Researcher: What surface does the binder cover on this target, the YubB ferredoxin-like domain-containing protein?

The target sequence is MEYSLKLNGKQDASWLKKLIESKNVEVNYMNRKYNSLSIDEFDLSGGLKITTYDNNFPPDHPAASYETMFQEEDFIYQQTISYELENNQQYESWYKTMYEISFAILESLRVDGVFYHTSGEEIFFFKNGKYTFDGTYLELLQTHYGELLKNIEYSAFTKSHN

The starting minibinder, 79 residues long, is HKSMDEVYKESIKGLGSFVREVVVDAFFKHKRKFEREARRVKNTGLLDEEEYLKERDKIAQKQIKKFLKDAKAIIDFFA

Folding the sequences together gives this model.
């Protein structure tokens, strides 16, 4: 199952590796070249794989911008962070860890971000220190992962204006 | 005519995981545009059901055409 975080800022692999390691997780790091993109991979002991790439697409390329339901204008991003969770007996722990890493990145960088499931379901938008969640995903987090919400400022997003 | 969901399934077949991720982002960009415009047209209340379904199909085919162009550009970039 895959999730992505797009940011209007970026950090290098060493910063991100240090952040991930601060969560008391073993990390196997690899860099790959794929055409003109440099792709960093962080393997967290067979439960969570994190992949990052910078937005180095040509300005007129369709991949150079993102459209989100959370705002009318295109979201201009500088980095994508992708998460792949394994469906194993530690899934809930890794699911929680994914949010913890995503929140730590956003809070540390103080940049805007959009987090979504690769099925097209957008989960939250972060802007000006505040999280705006899809109402269904917010309810899931409140019910099963409420500790994630204790130290963040958040609200629910409604789709009635689309 | 193919639906947007049928086009999605066909377009991601055989793609490596990274290229697929980028193509999927482009697909949902166009699906959201399709859904927004279809909802706007329905909410006008000006079309009966048959007229709405015809217009909805036109909107879908427009976004499918745009998506296929974008998908080709993405796949070609990584070729």

Modeller: It covers several strands, their neighbouring loops and a short helical stretch, where hydrophobic side chains lie alongside polar and charged ones. The binder meets them with helices 2 and 3. All structures and outcomes here are computed predictions, plausible but unconfirmed by measurement.

Researcher: In the first step, is the binder worse after F77->L?

Modeller: Yes, it is predicted to bind worse than the start. In helix 3, F77 rests against the target's F57, P58 and H61, and its backbone hydrogen-bonds to target N35. Leucine loses P58 and that bond, although binder I74 picks up target P62. The broad ring probably covers this loop better, and it stays.

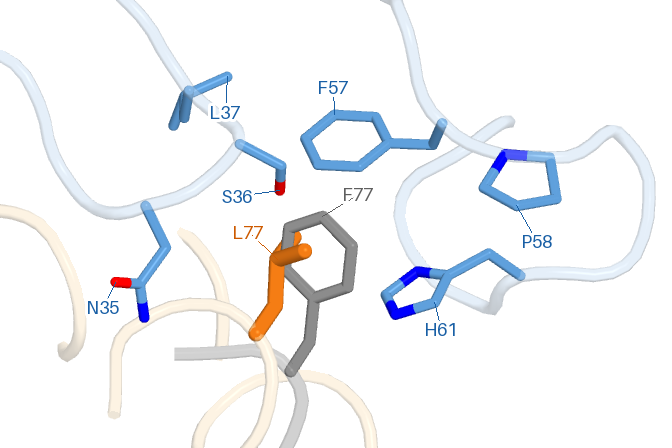
F77->L, with the old side chain gray, the new one orange, and target residues including N35, F57, P58 and H61 blue. Only one of the repeated predictions is pictured each time, with dashes for its possible hydrogen bonds; some don't hold up in repeat predictions, and the text doesn't count them.

Researcher: Would D25->Y tighten or loosen the grip on the target?

Modeller: Loosen it, by prediction. In helix 2, D25 forms a salt bridge with target K6 and both touches and hydrogen-bonds to target Y116. Tyrosine trades these for contact with target Y66, which apparently cannot make up for the lost polar pairing. The start remains the running best.

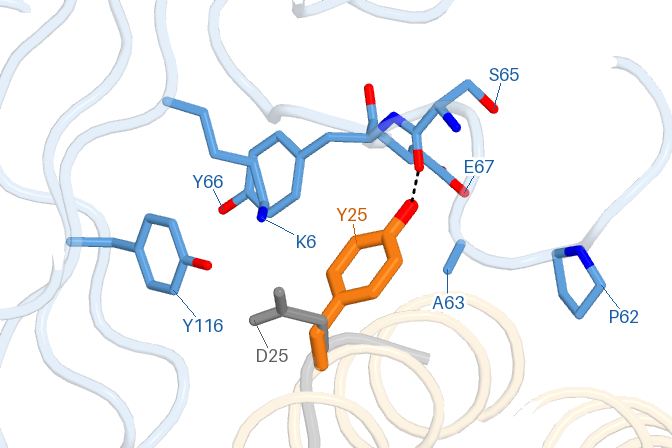
D25->Y among target residues including K6, Y66 and Y116.

Researcher: Assess whether K33->R is likely to gain or lose affinity.

Modeller: It is predicted to gain affinity, and joins the running best. At this helix 2 position, either residue lies against target E67 and forms a salt bridge with it. The contacts therefore do not explain the gain, though arginine's broad charged group may pair better with a carboxylate.

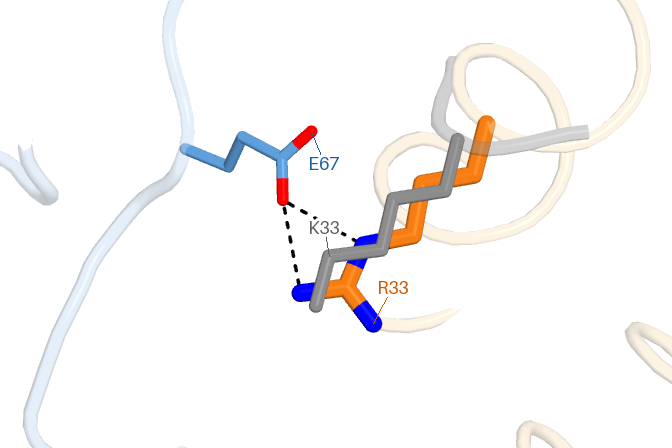
K33->R beside target E67.

Researcher: Does the F77->Q variant bind more tightly or more loosely than the running best?

Modeller: More loosely, as modelled, so F77 stays. Glutamine hydrogen-bonds to target H61 and, through its backbone, to N35, but gives up the ring's packing against F57, P58 and H61. Nearby, binder A73 loses its hold on target H61 and P62. Polar bonds seem a poor exchange for hydrophobic coverage here.

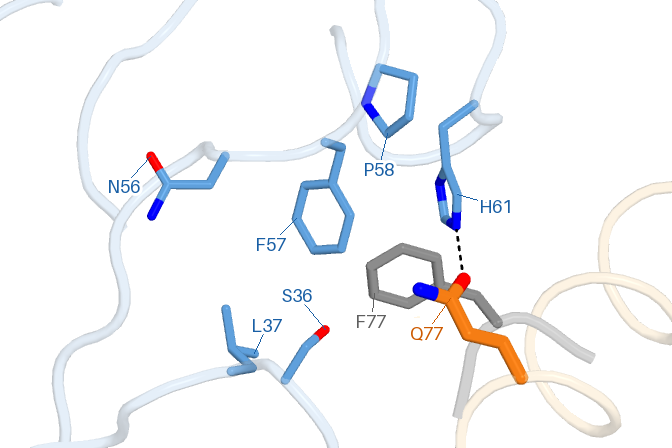
F77->Q near target F57, P58 and H61.

Researcher: Is binding worse after R32->I?

Modeller: Yes, it is predicted to be worse. From helix 2, the binder's R32 hydrogen-bonds to the target backbone at E67 and G120. Isoleucine touches target E67 and T68, but its side chain cannot donate hydrogen bonds. That loss probably outweighs the new bonds from binder K29 and R36 to the target backbone. Arginine is retained.

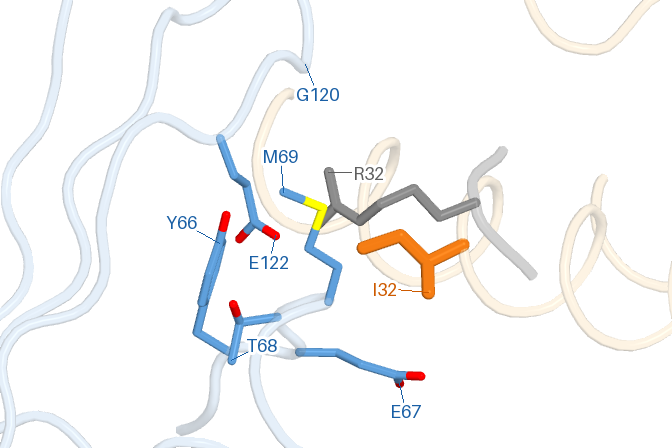
R32->I with target E67, T68 and G120.

Researcher: Would I74->R tighten or loosen the grip?

Modeller: Loosen it greatly, in the prediction, so it is dropped. I74, in helix 3, sits against target H61. Arginine keeps that contact and reaches target A63, while binder F77 loses H61 and meets N56. A long, charged side chain may unsettle the neighbouring packing, though these shifts hardly account for so large a loss.

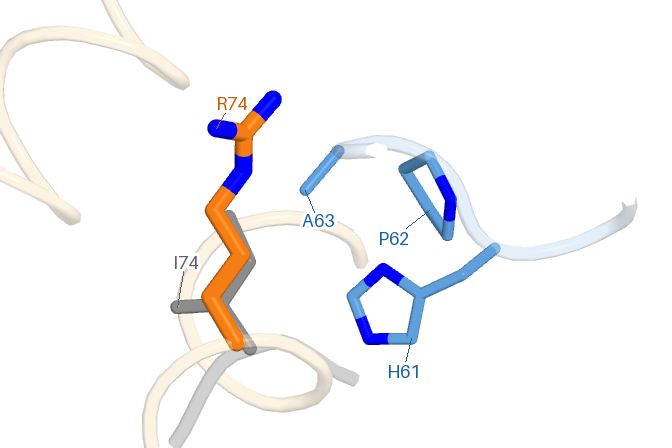
I74->R beside target H61, P62 and A63.

Researcher: Assess F28->D, F77->D and F78->V together: is affinity likely to rise or fall?

Modeller: It is expected to fall sharply, and the set is discarded. In the running best, helix 2's F28 covers target S119 and G120, F77 covers F57, P58 and H61, and helix 3's F78 meets L37 and F57. The variant cannot be placed reliably, so its contacts are unknown. Stripping away aromatic surface while adding charge is a plausible cause, but no single replacement can be blamed.

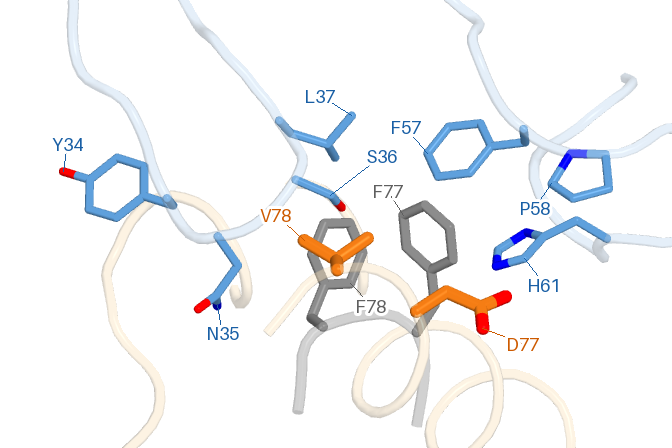
F77->D and F78->V with target Y34, L37, F57, P58 and H61.

Researcher: With F18->I, is the target held more tightly or more loosely?

Modeller: More tightly, by prediction, and I18 is carried forward. In helix 2, F18 contacts the target's Y34, L37, I39 and Y53; isoleucine keeps all but L37. A compact, branched side chain may fit this hydrophobic patch more comfortably, although the contacts alone do not show why.

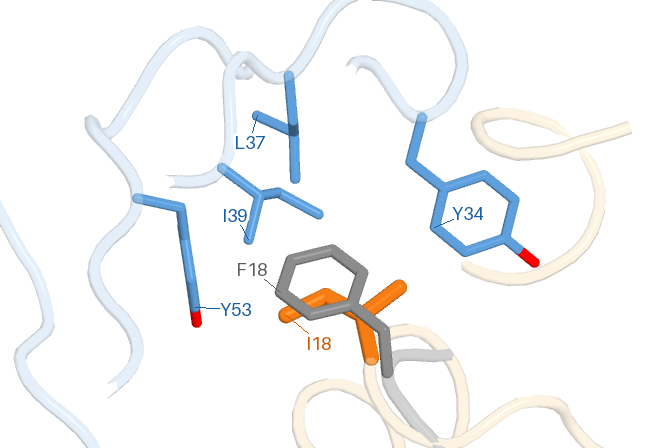
F18->I among target Y34, L37, I39 and Y53.

Researcher: Is the binder worse after D48->S?

Modeller: No, predicted binding is about the same. Neither aspartate nor serine makes lasting contact with the target from this binder loop, which probably explains the indifference. The running best is unchanged.

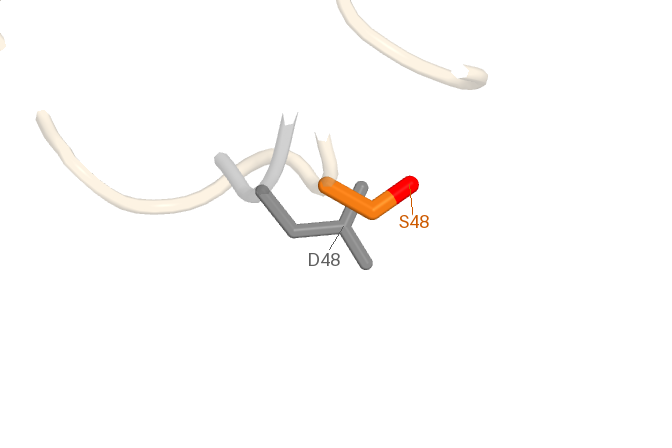
D48->S, with no target residue close enough to draw.

Researcher: Would D70->L tighten or loosen the hold?

Modeller: Loosen it substantially, as computed, so D70 stays. This helix 3 aspartate lies against target P62, whereas the leucine variant has no dependable bound arrangement. The position may need a polar or acidic group, but the proline contact does not explain such a drop.

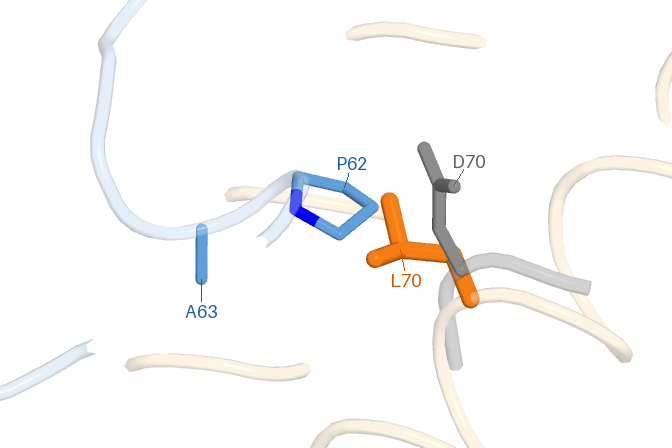
D70->L beside target P62 and A63.

Researcher: Is a step combining R20->A, R32->K and F77->Y likely to gain or lose affinity?

Modeller: It is predicted to lose affinity and is not kept. Position 20, in helix 2, has no stable target contact either way. Lysine at 32 keeps the bond to target G120's backbone, loses that to E67, and adds a salt bridge with E122. Tyrosine at 77 retains target F57 and P58 and bonds to N56's backbone, but loses H61 and N35. Binder I18, V19 and F78 also leave target Y34 as binder L15 meets it. The individual effects cannot be separated.

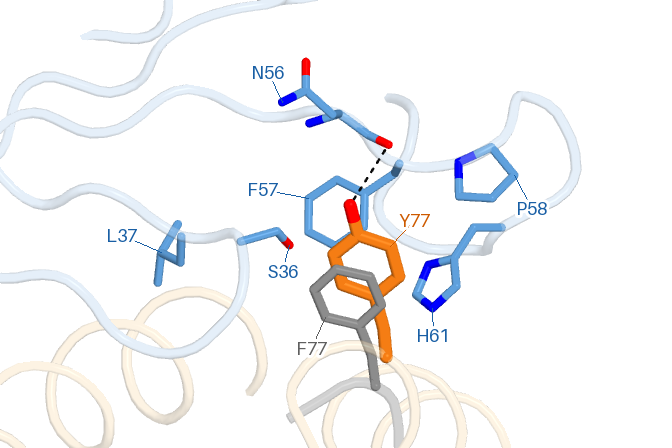
F77->Y near target N56, F57, P58 and H61.

Researcher: Do D25->L, R32->L and F77->Y together make binding tighter or looser?

Modeller: Far looser, in the prediction, so the running best stands. Leucine at 25 touches target Y66 and Y116 but forfeits the K6 salt bridge and Y116 hydrogen bond. Leucine at 32 no longer engages the target, while tyrosine at 77 keeps the ring contacts and bonds to target N56 instead of N35. Lost polar bonds are a likely cause, given the earlier single replacements at 25 and 32, but this step isolates nothing.

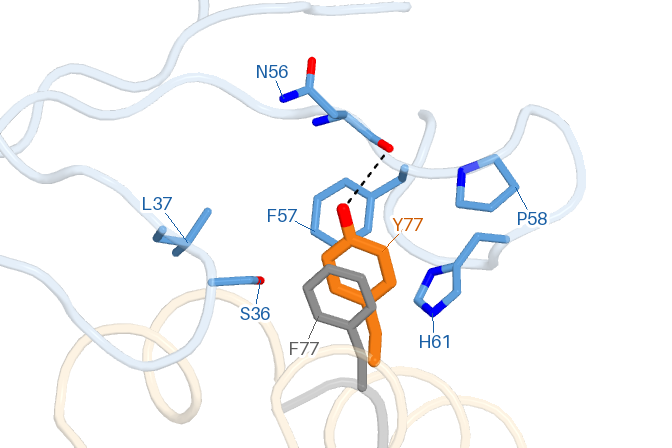
F77->Y with target L37, N56, F57, P58 and H61.

Researcher: Is the binder worse after V22->L, V24->G and D48->S?

Modeller: No, it is predicted to bind better, and all three enter the running best. In helix 2, leucine at 22 meets target F57 as valine does, and glycine at 24 removes a glancing contact with target T118. Position 48 stays clear of the target. Binder S17 gains target M1 and D25 gains Y66, while F77 loses H61. Since D48->S alone changes little, the helix replacements probably matter more, perhaps through leucine's longer reach, but neither is isolated.

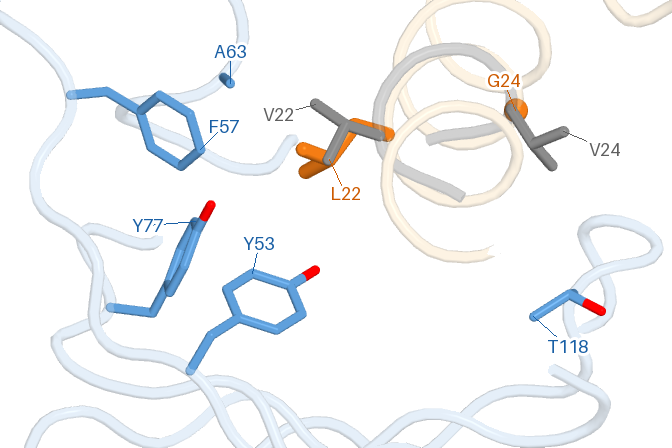
V22->L and V24->G with target Y53, F57 and T118.

Researcher: Would K29->Y, R36->H and F77->V tighten or loosen the grip?

Modeller: Loosen it, as modelled, and none is kept. In helix 2, either residue at 29 touches target E67, but histidine at 36 loses the E67 salt bridge and only grazes target N162. Valine at 77 keeps target F57 while losing P58 and N35. Among other shifts, binder L22 leaves F57, and binder R32 swaps its G120 bond for an E67 salt bridge. Lost packing and altered charge pairing could both contribute.

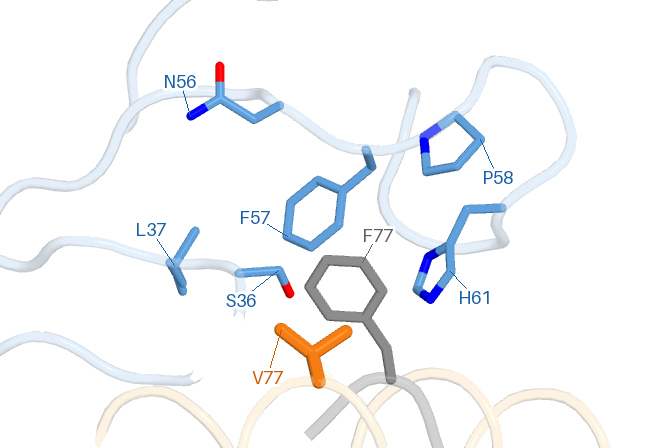
F77->V near target F57, P58 and H61.

Researcher: Assess whether Q63->Y is likely to gain or lose affinity.

Modeller: Likely neither; predicted affinity holds. Neither side chain engages the target steadily from this part of helix 3, so the added ring presumably has nothing to cover. Q63 remains.

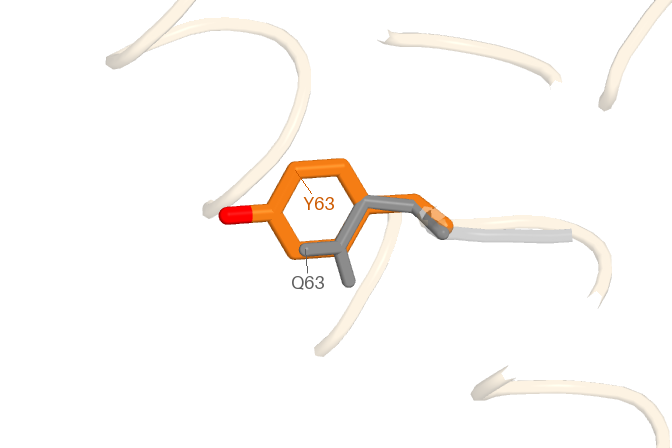
Q63->Y, with no target residue near enough to show.

Researcher: Does the D57->Q variant bind more tightly or more loosely?

Modeller: Neither; it is expected to bind about as well. Binder position 57, also in helix 3, is off the interface with either residue. A new contact between binder R39 and target N162 brings no evident benefit, and D57 stays.

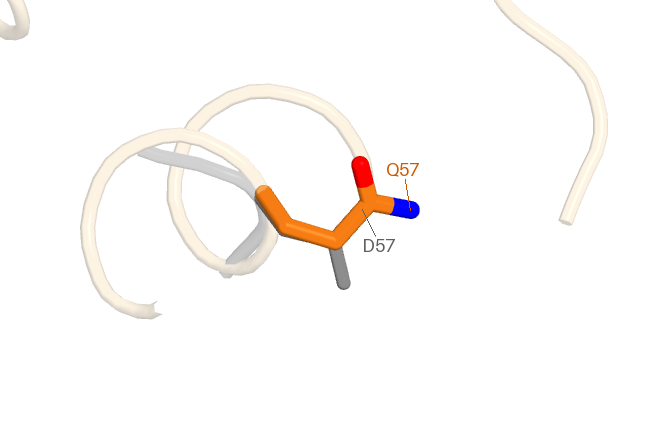
D57->Q, with no target residue within drawing range.

Researcher: Is binding worse after F28->Y?

Modeller: No, it is predicted to be about the same. Both rings lie over target S119 and G120, and tyrosine adds a hydrogen bond to S119's backbone. That bond may only repay the cost of taking the hydroxyl out of water. F28 is retained.

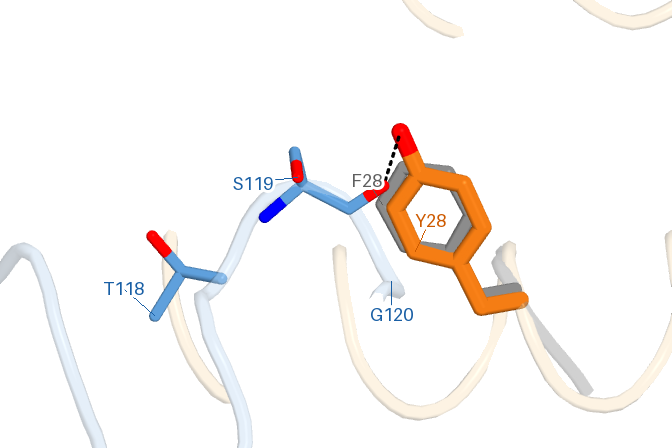
F28->Y beside target T118, S119 and G120.

Researcher: Would D70->E tighten or loosen the grip?

Modeller: Neither, by prediction, so D70 stays. Glutamate rests against target P62 just as aspartate does. Set beside the leucine result, this suggests that charge or polarity matters more here than exact length.

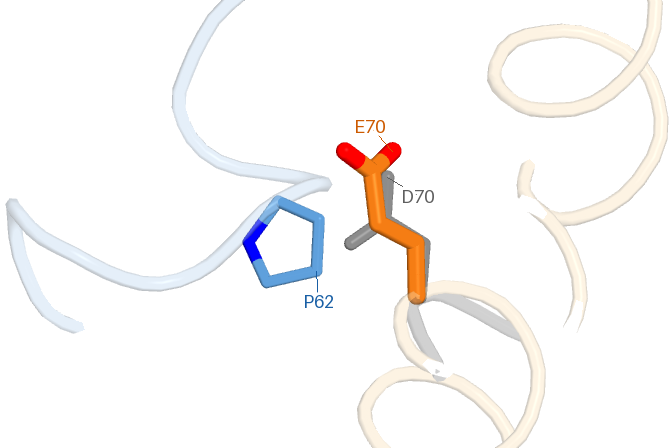
D70->E beside target P62.

Researcher: Which design ranks best overall?

Modeller: The one carrying F18->I, V22->L, V24->G, K33->R and D48->S. It is predicted to bind far better than the start, with a confidently modelled interface.

Its sequence is HKSMDEVYKESIKGLGSIVRELVGDAFFKHKRRFEREARRVKNTGLLSEEEYLKERDKIAQKQIKKFLKDAKAIIDFFA

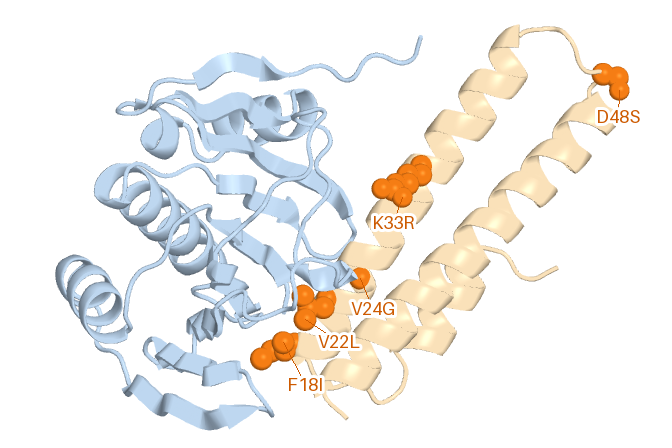
The whole final complex, with the target pale blue, the binder pale orange, and side chains that differ from the start as orange spheres.

Researcher: What does this target want from a binder?

Modeller: The predictions favor hydrophobic cover over the target's Y34, L37, I39, Y53 and the stretch from F57 to H61, supplied by binder I18, V19, L22, I74, F77 and F78. Isoleucine is preferred to phenylalanine at 18, whereas phenylalanine beats leucine and glutamine at 77. L22 and G24 are supported only in combination.

Along helix 2, they favor specific polar partners: aspartate at 25 for target K6 and Y116, arginine at 32 for the backbone of target E67 and G120, and arginine at 33, and perhaps 36, for E67's charge. Either phenylalanine or tyrosine serves at 28, and either acidic residue at 70 in helix 3.

They disfavor hydrophobic replacements at binder positions 25, 32 and 70, arginine at 74, and loss of the ring at 77. Single replacements away from the interface, at 48, 57 and 63, make little predicted difference.